The target is an IS110 family transposase from Hyphomicrobiales, or possibly a single domain of it. The site examined is a charge-rich surface of helix, strand and loop, and the binder is an antibody Fv. All structures and outcomes below are computed rather than measured, and real binding may differ.

Target sequence: MPRTSPSRLARDLTPVHSHAAAVDIGATMHVAAVSPRCDPEPVRTFGTFTGDLQRLADWFEPCRVATVALEATGVSWIPLYEVLTQRGFAVS

Starting binder: VH: EVQLQESGPSLVKPSQTLSLTCSVTGDSKNVKYLNWIRKFPGNKLEYMGYISRFGYTYYNPSLKSRISITRDTSKNQYYLQLNSVTTEDTATYYCARSTSNFNLDYWGQGTTLTVSS VL: DVLMTQTPLSLPVSLGDQASISCRSSQSFVSEYDNYFLEWYLQKPGQSPKLLIYKASNRFSGVPDRFSGSGSGTDFTLKISRVEAEDLGVYYCFQSIYYPFTFGAGTKLELK

Folding the sequences together gives this model.
């Protein structure tokens, strides 16, 4: 069972700082959050295919995201890590 | 250098759907975000939304149930659809390019739409 | 939504005057964090808007140095040191850091 639902993830994942973002990595979807100062809908869900990961990054760019924290088990994070670092985000 | 040009009808009746096209020529690969903006009578500007180069769309919540932004990358064309128009949608519509900094640095010439019965 | 309040709404000038246009936001742009994604645009009669200033103070390519932008937090100013005829039109500030992105209502720079 995933550790988070969208509602709980919104509480736990939403960053305090407007330059920070977080992603809960799943096998079939990723749940990403930005500061609610940036976007009044600060939690969004993306698919896991390459196009979906690029669209996630396209959302992060106008939000002025600088750092991204990935929450994952296993290796499902690697493709997103690669997209985000290619796009210039600092991933931890 | 990029050039943008809007096209579409100049007159639409209330309750109809507005459909506009933005054609991009020149350095079309430097369009990271294609934005739609409109200017109302009285000179007020409203940011409507964008589509990114990978197809992520953002819509101003004031328009969210009525607006759709799409593209055809093979034609370098972007489309604005606005459903259920009223006289309050009478405006000049612009498309504009932005980079990741969201500087609206190149704008089309604008196309004026009147909504009237 | 972030409200961008411009003052004055109309600014009559003589050519050669200094001009100063104010833009105030309803929310603070934290300088190091938000990098002041605040722009100024000019729309001349019969033309599309053109970018003048980005990041509050940087002149866009081809913009004369008589234009300068400044400000921080909630208060931003566009100054024109010597107004020329080609400077007449409507000036808009624009914020692109907080969704939805918003314009000010405009300041019409016009001859007395």
């Amino acid at each position: 069972m995933p550790r988070t639902s969208p509602s709980r993830l919104a509480r736990d994942l939403t960053p305090v700082h407007s330059h920070a973002a977080a992603v809960d990595i799943g096998a079939t979807m990723h749940v990403a959050a930005v500061s609610p100062r940036c976007d009044p809908e600060p939690v969004r869900t993306f698919g896991t295919f390459t196009g979906d990961l690029q669209r996630l990054a396209d959302w992060f760019e106008p939000c002025r995201v600088a750092t991204v924290a990935l929450e994952a088990t296993g290796v499902s994070w690697i493709p997103l890590y690669e997209v985000l670092t290619q796009r210039g985000f600092a991933v931890s | 250098e990029v050039q943008l040009q809007e096209s579409g009808p100049s007159l639409v009746k209330p309750s109809q759907t507005l459909s506009l096209t933005c054609s991009v020529t020149g350095d079309s690969k430097n369009v990271k975000y294609l934005n739609w903006i409109r200017k109302f009578p009285g000179n007020k500007l409203e940011y409507m939304g964008y589509i990114s180069r990978f197809g992520y769309t953002y819509y101003n919540p004031s328009l969210k149930s009525r607006i759709s932004i799409t593209r055809d990358t093979s034609k370098n064309q972007y489309y604005l659809q606005l459903n259920s128009v009223t006289t309050e949608d009478t405006a000049t519509y612009y498309c504009a390019r932005s980079t990741s900094n969201f500087n609206l640095d190149y704008w089309g010439q604008g196309t004026t739409l009147t909504v009237s019965s | 939504d972030v409200l961008m309040t411009q003052t004055p709404l109309s600014l009559p000038v003589s050519l050669g005057d200094q001009a100063s246009i104010s833009c105030r936001s309803s929310q603070s742009f934290v300088s190091e964090y938000d990098n002041y994604f605040l722009e100024w645009y000019l729309q001349k009669p019969g033309q599309s808007p053109k970018l003048l200033i980005y990041k509050a103070s940087n002149r866009f390519s081809g913009v004369p140095d008589r234009f300068s932008g400044s400000g921080s937090g909630t208060d931003f100013t566009l100054k024109i040191s010597r107004v020329e005829a080609e400077d007449l039109g409507v000036y808009y500030c624009f914020q692109s850091i907080y969704y939805p992105f918003t314009f000010g209502a405009g300041t019409k720079l016009e001859l007395k």

Numbering runs sequentially along each chain. Binder residues are labelled VH or VL, and unlabelled residues belong to the target. Initially, VH lies over the region from Gln54 to Pro62, VL meets His19 and the stretch from Arg37 to Asp39, and both reach Arg64. Each step modifies the parent, the best design so far.

## Step 1: VH 53, 54 and 102

The substitutions are VH Arg53Lys, Phe54Val and Phe102Tyr. VH Arg53 lies near the like-charged Arg87, VH Phe54 rests on Gln54 and Asp58 with backbone hydrogen bonds to Arg55 and Asp58, and VH Phe102 contacts Pro62.

Together they are predicted to render the binder far less potent, and the parent stays. No reliable pose emerges. Valine may cover too little of the helix, but its effect is not isolated.

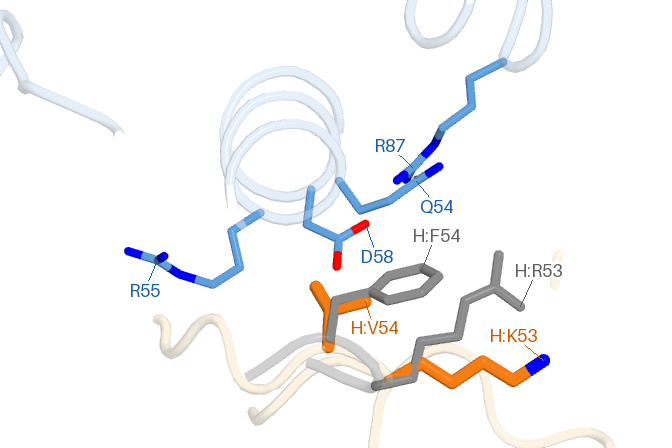
VH Phe54Val and Arg53Lys beside Gln54, Arg55, Asp58 and Arg87, with old side chains gray, new ones orange and target residues blue. Only one of the repeated predictions is pictured each time, with dashes for its possible hydrogen bonds; the text counts only contacts that most of the models share.

## Step 2: VH 53 and 100, VL 98

This step combines VH Arg53Asn, VH Ser100Thr and VL Tyr98Ser. VH Arg53 neighbours Arg87, VH Ser100 contacts Glu61 and bonds to Arg64 through its backbone, and VL Tyr98 lies against and hydrogen-bonds to Arg37.

The target is expected to be bound better than by the parent, and all three substitutions carry forward. VH Asn53 grazes Asp58, and VH Thr100 keeps only the Glu61 contact. VL Ser98 bonds to the Arg37 backbone and meets Cys38, suggesting that a small side chain lets the loops approach closely. Relieved charge repulsion could also contribute.

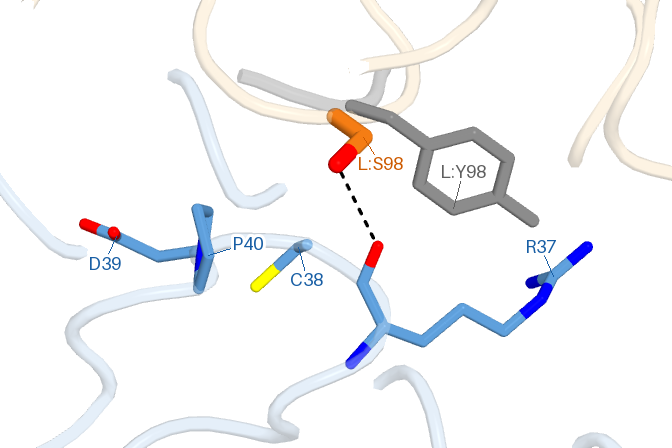
VL Tyr98Ser with Arg37, Cys38, Asp39 and Pro40.

## Step 3: VH 33 and 50, VL 33

Three tyrosines change through VH Tyr33Ile, VH Tyr50Arg and VL Tyr33Trp. VH Tyr33 hydrogen-bonds to Glu61 and the Asp58 backbone and, like VH Tyr50, rests on Pro62. VL Tyr33 contacts His19 and Arg64.

These substitutions greatly weaken predicted binding and are discarded. The complex cannot be placed with confidence. Aromatic rings pack well against proline, so removing them from Pro62 is a plausible cause.

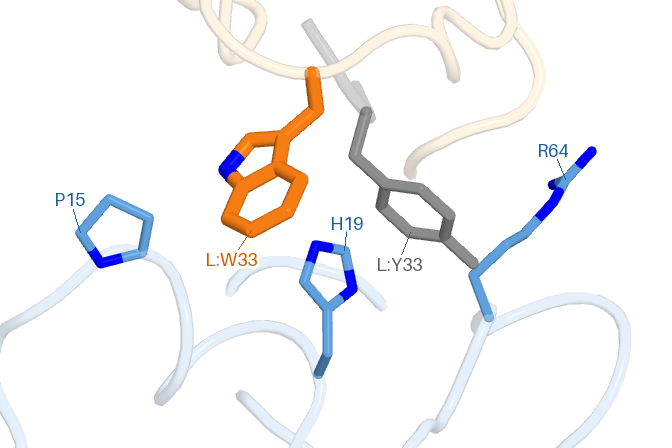
VL Tyr33Trp, overlaid on the parent's pose, with Pro15, His19 and Arg64.

## Step 4: VH 56 and VL 98

VH Tyr56Ile is paired with VL Ser98Val. VH Tyr56 bonds to Arg44 and lies against Phe46, Arg55, Asp58 and Trp59, while VL Ser98 bonds to the Arg37 backbone and touches Cys38.

The pair makes the binder much less potent in the prediction and is dropped. The pose becomes uncertain. Both replacements are branched and nonpolar, which may suit these partly polar surroundings poorly.

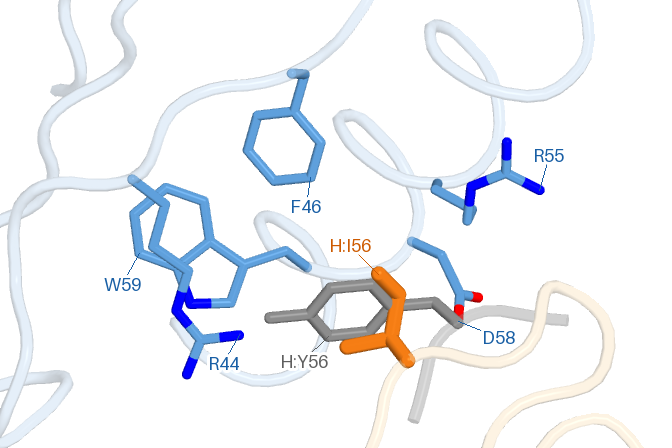
VH Tyr56Ile with Arg44, Phe46, Arg55, Asp58 and Trp59.

## Step 5: VH 52 and 54, VL 29

The substitutions are VH Ser52Tyr, VH Phe54Asp and VL Phe29Asp. VH Ser52 hydrogen-bonds to Asp58, VH Phe54 covers Gln54 and Asp58, and VL Phe29 has no consistent contact.

Following these changes, computed binding is far worse than the parent's, and none is kept. No dependable pose results. Tyrosine may crowd the space serine occupies, and aspartate at VH 54 would bring like charge toward Asp58.

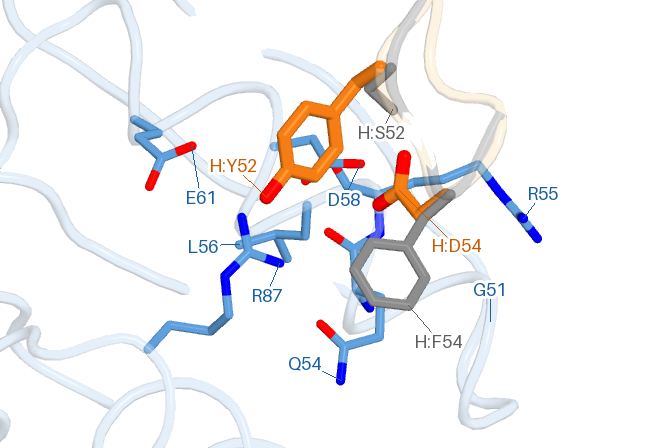
VH Ser52Tyr and Phe54Asp, overlaid on the parent's pose, near Gln54, Arg55, Asp58 and Glu61.

## Step 6: VH 33 and 103, VL 98

This step introduces VH Tyr33Phe, VH Asn103Asp and VL Ser98Tyr. VH Tyr33 engages Asp58, Glu61 and Pro62, VH Asn103 makes no steady contact, and VL Ser98 meets Arg37 and Cys38.

The set is predicted to weaken binding sharply, so the parent stands. The binder's placement is unresolved. Phenylalanine lacks the hydroxyl that bonds to the helix, a likely cost, though undoing VL Ser98 may also matter.

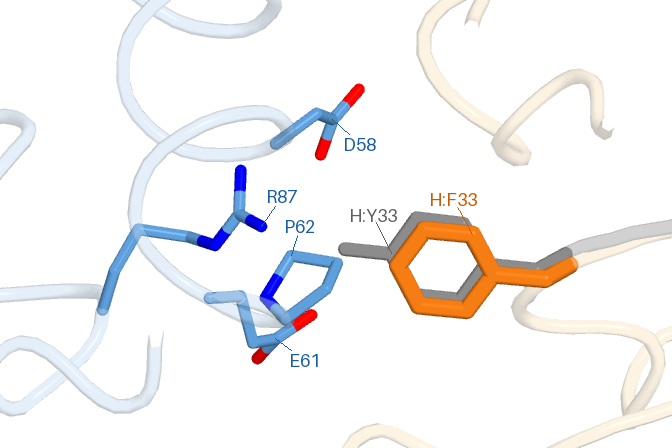
VH Tyr33Phe, overlaid on the parent's pose, with Asp58, Glu61, Pro62 and Arg87.

## Step 7: VH 53 and VL 97

VH Asn53Arg accompanies VL Ile97Tyr. VH Asn53 only brushes Asp58, and VL Ile97 only brushes Arg37 and Cys38.

The pair renders the binder more potent in the prediction and enters the parent. VL Tyr97 lies against Arg37 and bonds to it through the backbone, although VL Ser28 loses its bond there. VH Arg53 remains peripheral. An aromatic face against arginine is the likelier benefit, and the restored VH arginine suggests that charge relief mattered little in step 2.

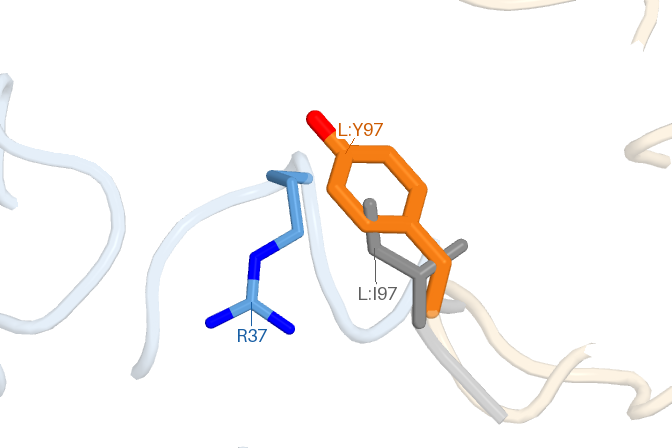
VL Ile97Tyr with Arg37.

## Step 8: VH 54 and 56

The substitutions are VH Phe54Tyr and Tyr56Gln. VH Phe54 rests on Gln54 and Asp58, and VH Tyr56 on Phe46, Arg55 and Trp59.

The target is expected to be bound worse than by the parent, which is retained. VH Tyr54 preserves the packing but loses the backbone bond to Arg55. VH Gln56 touches Arg55, Asp58 and Trp59 but not Phe46, and thinner coverage of this aromatic patch may explain the decline.

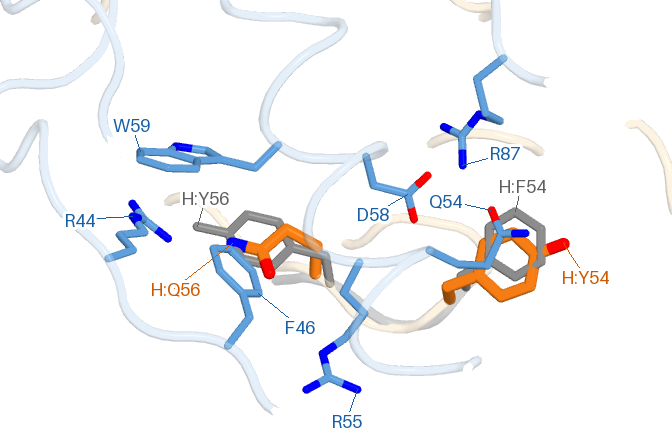
VH Tyr56Gln and Phe54Tyr with Phe46, Gln54, Arg55, Asp58 and Trp59.

## Step 9: VL 37 and 98

VL Phe37Tyr is combined with VL Ser98Tyr. VL Phe37 contacts His19 and Arg64, while VL Ser98 bonds to the backbone of Arg37 and Cys38.

These substitutions strongly weaken modelled binding and are rejected. VL Tyr37 keeps Arg64 but leaves His19, and VL Tyr98 lies on Arg37 without the serine's hydrogen bonds. Losing that backbone anchorage may outweigh the contacts VL Tyr97 gains with His19 and Arg64.

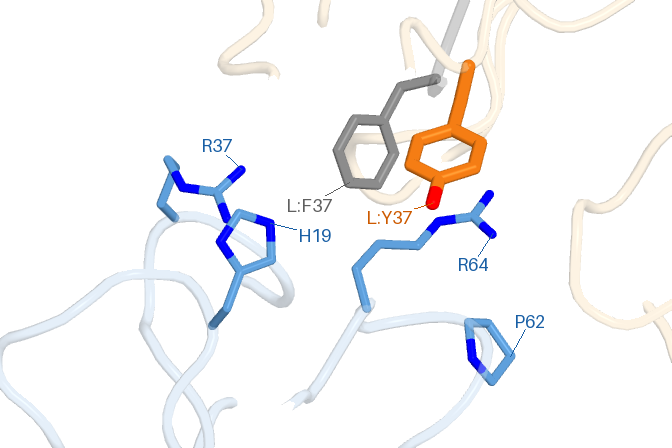
VL Phe37Tyr with His19, Arg37, Pro62 and Arg64.

## Step 10: VH 50 and VL 101

This step makes VH Tyr50Phe and VL Phe101Ser. VH Tyr50 rests on Pro62, which VL Phe101 touches only lightly.

The pair is predicted to leave the binder far less potent, and the parent stays. VH Phe50 still meets Pro62, whereas VL Ser101 has no stable contact. Elsewhere, VH Tyr33 loses its Asp58 bond, VH Tyr56 leaves Phe46 and VH Asn101 releases Arg64. The replaced residues may therefore help support neighbouring loops.

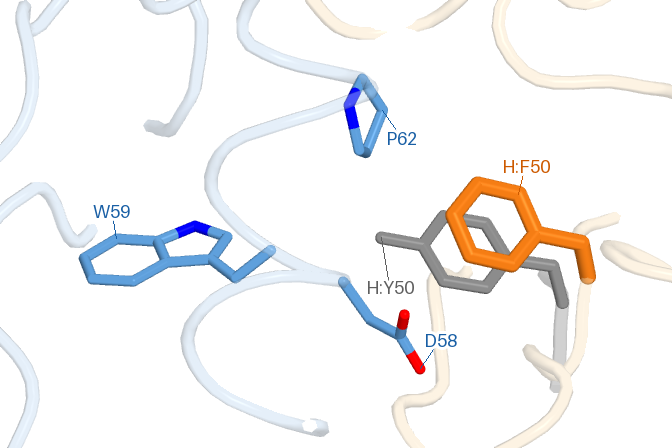
VH Tyr50Phe with Asp58, Trp59 and Pro62.

## Step 11: VH 58 and VL 31

The substitutions are VH Tyr58Asn and VL Ser31Asp. Neither original residue contacts the target consistently.

Following these changes, the target is expected to be bound better than by the parent, and both are adopted. VH Asn58 hydrogen-bonds to Asp39 and Arg44, VL Asp31 grazes His19, and VL Tyr99 gains contact with Pro40. An amide both donates and accepts hydrogen bonds, which probably suits these oppositely charged partners.

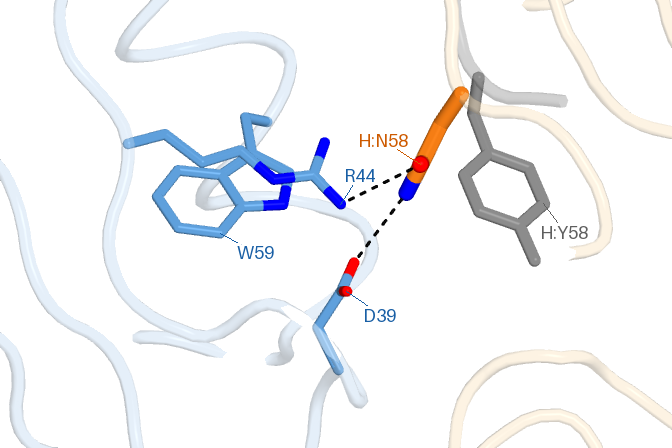
VH Tyr58Asn with Asp39, Arg44 and Trp59.

## Step 12: VH 54 and 56

VH Phe54Tyr and Tyr56Gln are now applied to the updated parent. VH Phe54 covers Gln54 and Asp58, while VH Tyr56 bonds to Arg44 and contacts Phe46, Arg55 and Trp59.

The pair leaves predicted binding about as it is and is not adopted. VH Tyr54 keeps its packing, VH Gln56 now reaches Phe46, and the VH Thr57 backbone bonds to Arg44. The contrast with step 8 suggests that neighbouring VH Asn58 may steady this loop.

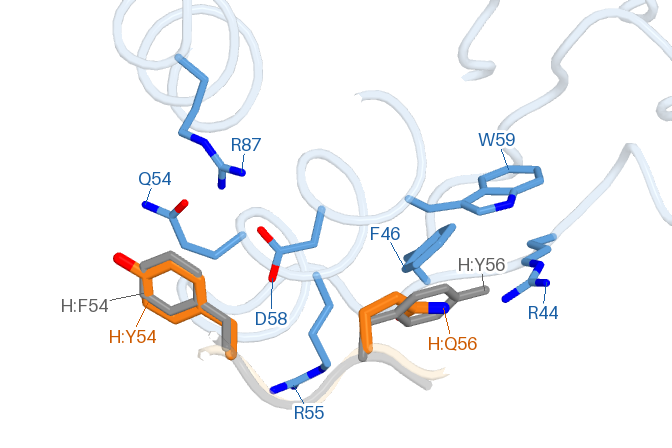
VH Tyr56Gln and Phe54Tyr with Arg44, Phe46, Gln54, Arg55, Asp58 and Trp59.

## Step 13: VH 33 and VL 37

VH Tyr33Lys is paired with VL Phe37Leu. VH Tyr33 engages Asp58, Glu61 and Pro62, and VL Phe37 lies against Arg64.

The substitutions render the binder much less potent in the prediction and are discarded. No trustworthy pose is found. Although lysine complements the nearby acids, it may not replace a rigid ring on Pro62, and leucine offers Arg64 no aromatic face.

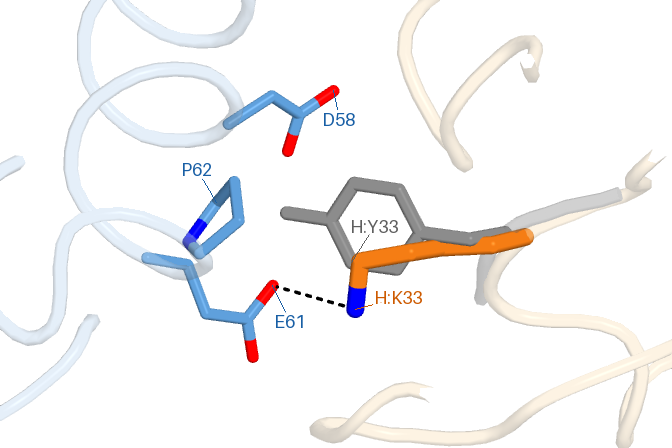
VH Tyr33Lys with Asp58, Glu61 and Pro62.

## Step 14: VH 58 and VL 97

This step combines VH Asn58Lys and VL Tyr97Phe. VH Asn58 bridges Asp39 and Arg44, and VL Tyr97 rests on Arg64 in this parent.

The target is expected to be bound far worse, so the parent remains. VH Lys58 forms a salt bridge with Asp39 but sits near Arg44, where repulsion may offset the gain. VL Phe97 leaves Arg64 and merely skims Arg37 and Cys38, and VL Tyr99 loses Pro40.

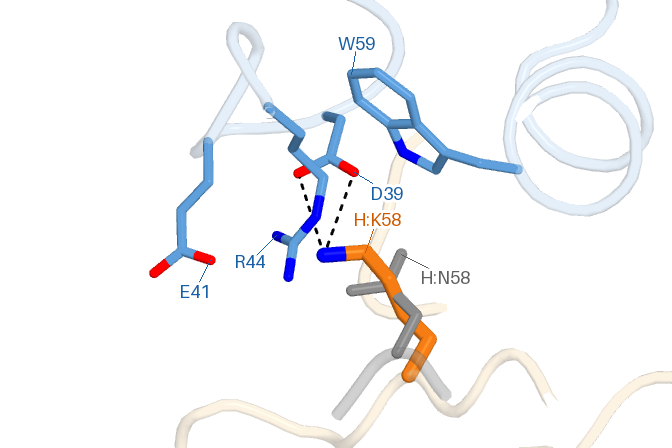
VH Asn58Lys with Asp39, Glu41, Arg44 and Trp59.

## Step 15: VH 54 and 102

The substitutions are VH Phe54Gln and Phe102Leu. VH Phe54 lies on Gln54 and Asp58, and VH Phe102 on Pro62.

They greatly weaken computed binding and are not kept. VH Gln54 retains the packing partners but loses the backbone bond to Asp58, while VH Leu102 touches Pro62 and Arg64. These modest contact changes do not explain so large a decline.

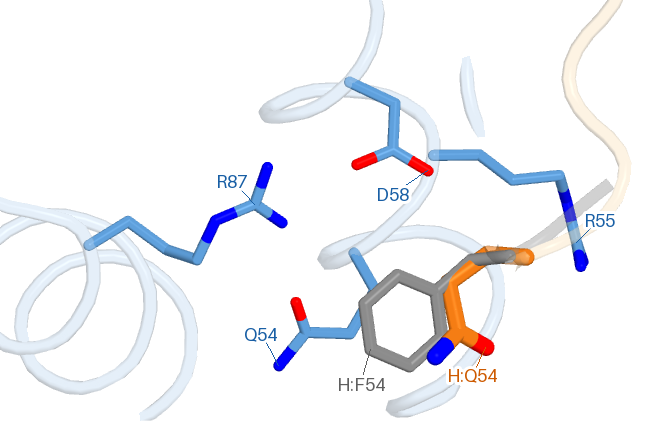
VH Phe54Gln with Gln54, Arg55, Asp58 and Arg87.

## Overall result

The best design comes from step 11. It carries VH Tyr58Asn and Ser100Thr with VL Ser31Asp, Ile97Tyr and Tyr98Ser, and is predicted to bind far better than the start, with a confidently modelled interface.

Final binder: VH: EVQLQESGPSLVKPSQTLSLTCSVTGDSKNVKYLNWIRKFPGNKLEYMGYISRFGYTNYNPSLKSRISITRDTSKNQYYLQLNSVTTEDTATYYCARSTTNFNLDYWGQGTTLTVSS VL: DVLMTQTPLSLPVSLGDQASISCRSSQSFVDEYDNYFLEWYLQKPGQSPKLLIYKASNRFSGVPDRFSGSGSGTDFTLKISRVEAEDLGVYYCFQSYSYPFTFGAGTKLELK

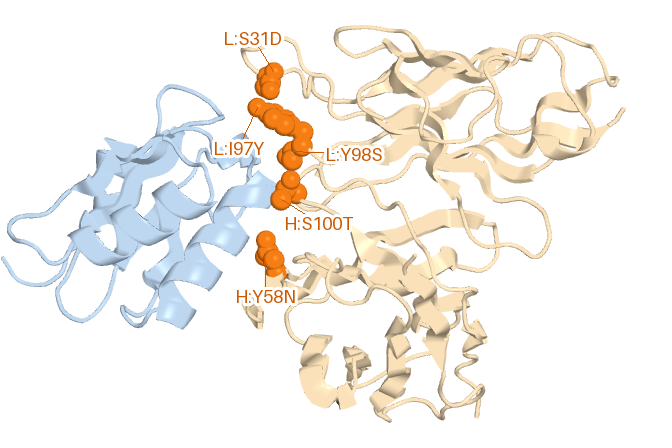
The final complex, with the target pale blue, the binder pale orange and side chains that differ from the start as orange spheres.

Because substitutions are always grouped, preferences at single positions are inferences. The predictions favor an aromatic core around Pro62, formed by VH Tyr33, Tyr50 and Phe102, with the VH Tyr33 hydroxyl available to Asp58 and Glu61. Along the same helix they favor small, polar VH Ser52 and a ring at VH 54. VH Tyr56 suits the Phe46 and Trp59 patch, although glutamine can be tolerated alongside VH Tyr54 and Asn58.

Around the loops, the predictions favor a neutral amide at VH 58 between Asp39 and Arg44, and VL Phe37 and Tyr97 against Arg64, which VL Ser96 hydrogen-bonds. Small VL Ser98 and its neighbour VL Tyr99 secure the backbone of Arg37 and Cys38. The changes they disfavor are stripping rings or hydroxyls from the core, enlarging VH 52 or VL 98, and placing a charge beside a like-charged target residue at VH 54 or 58.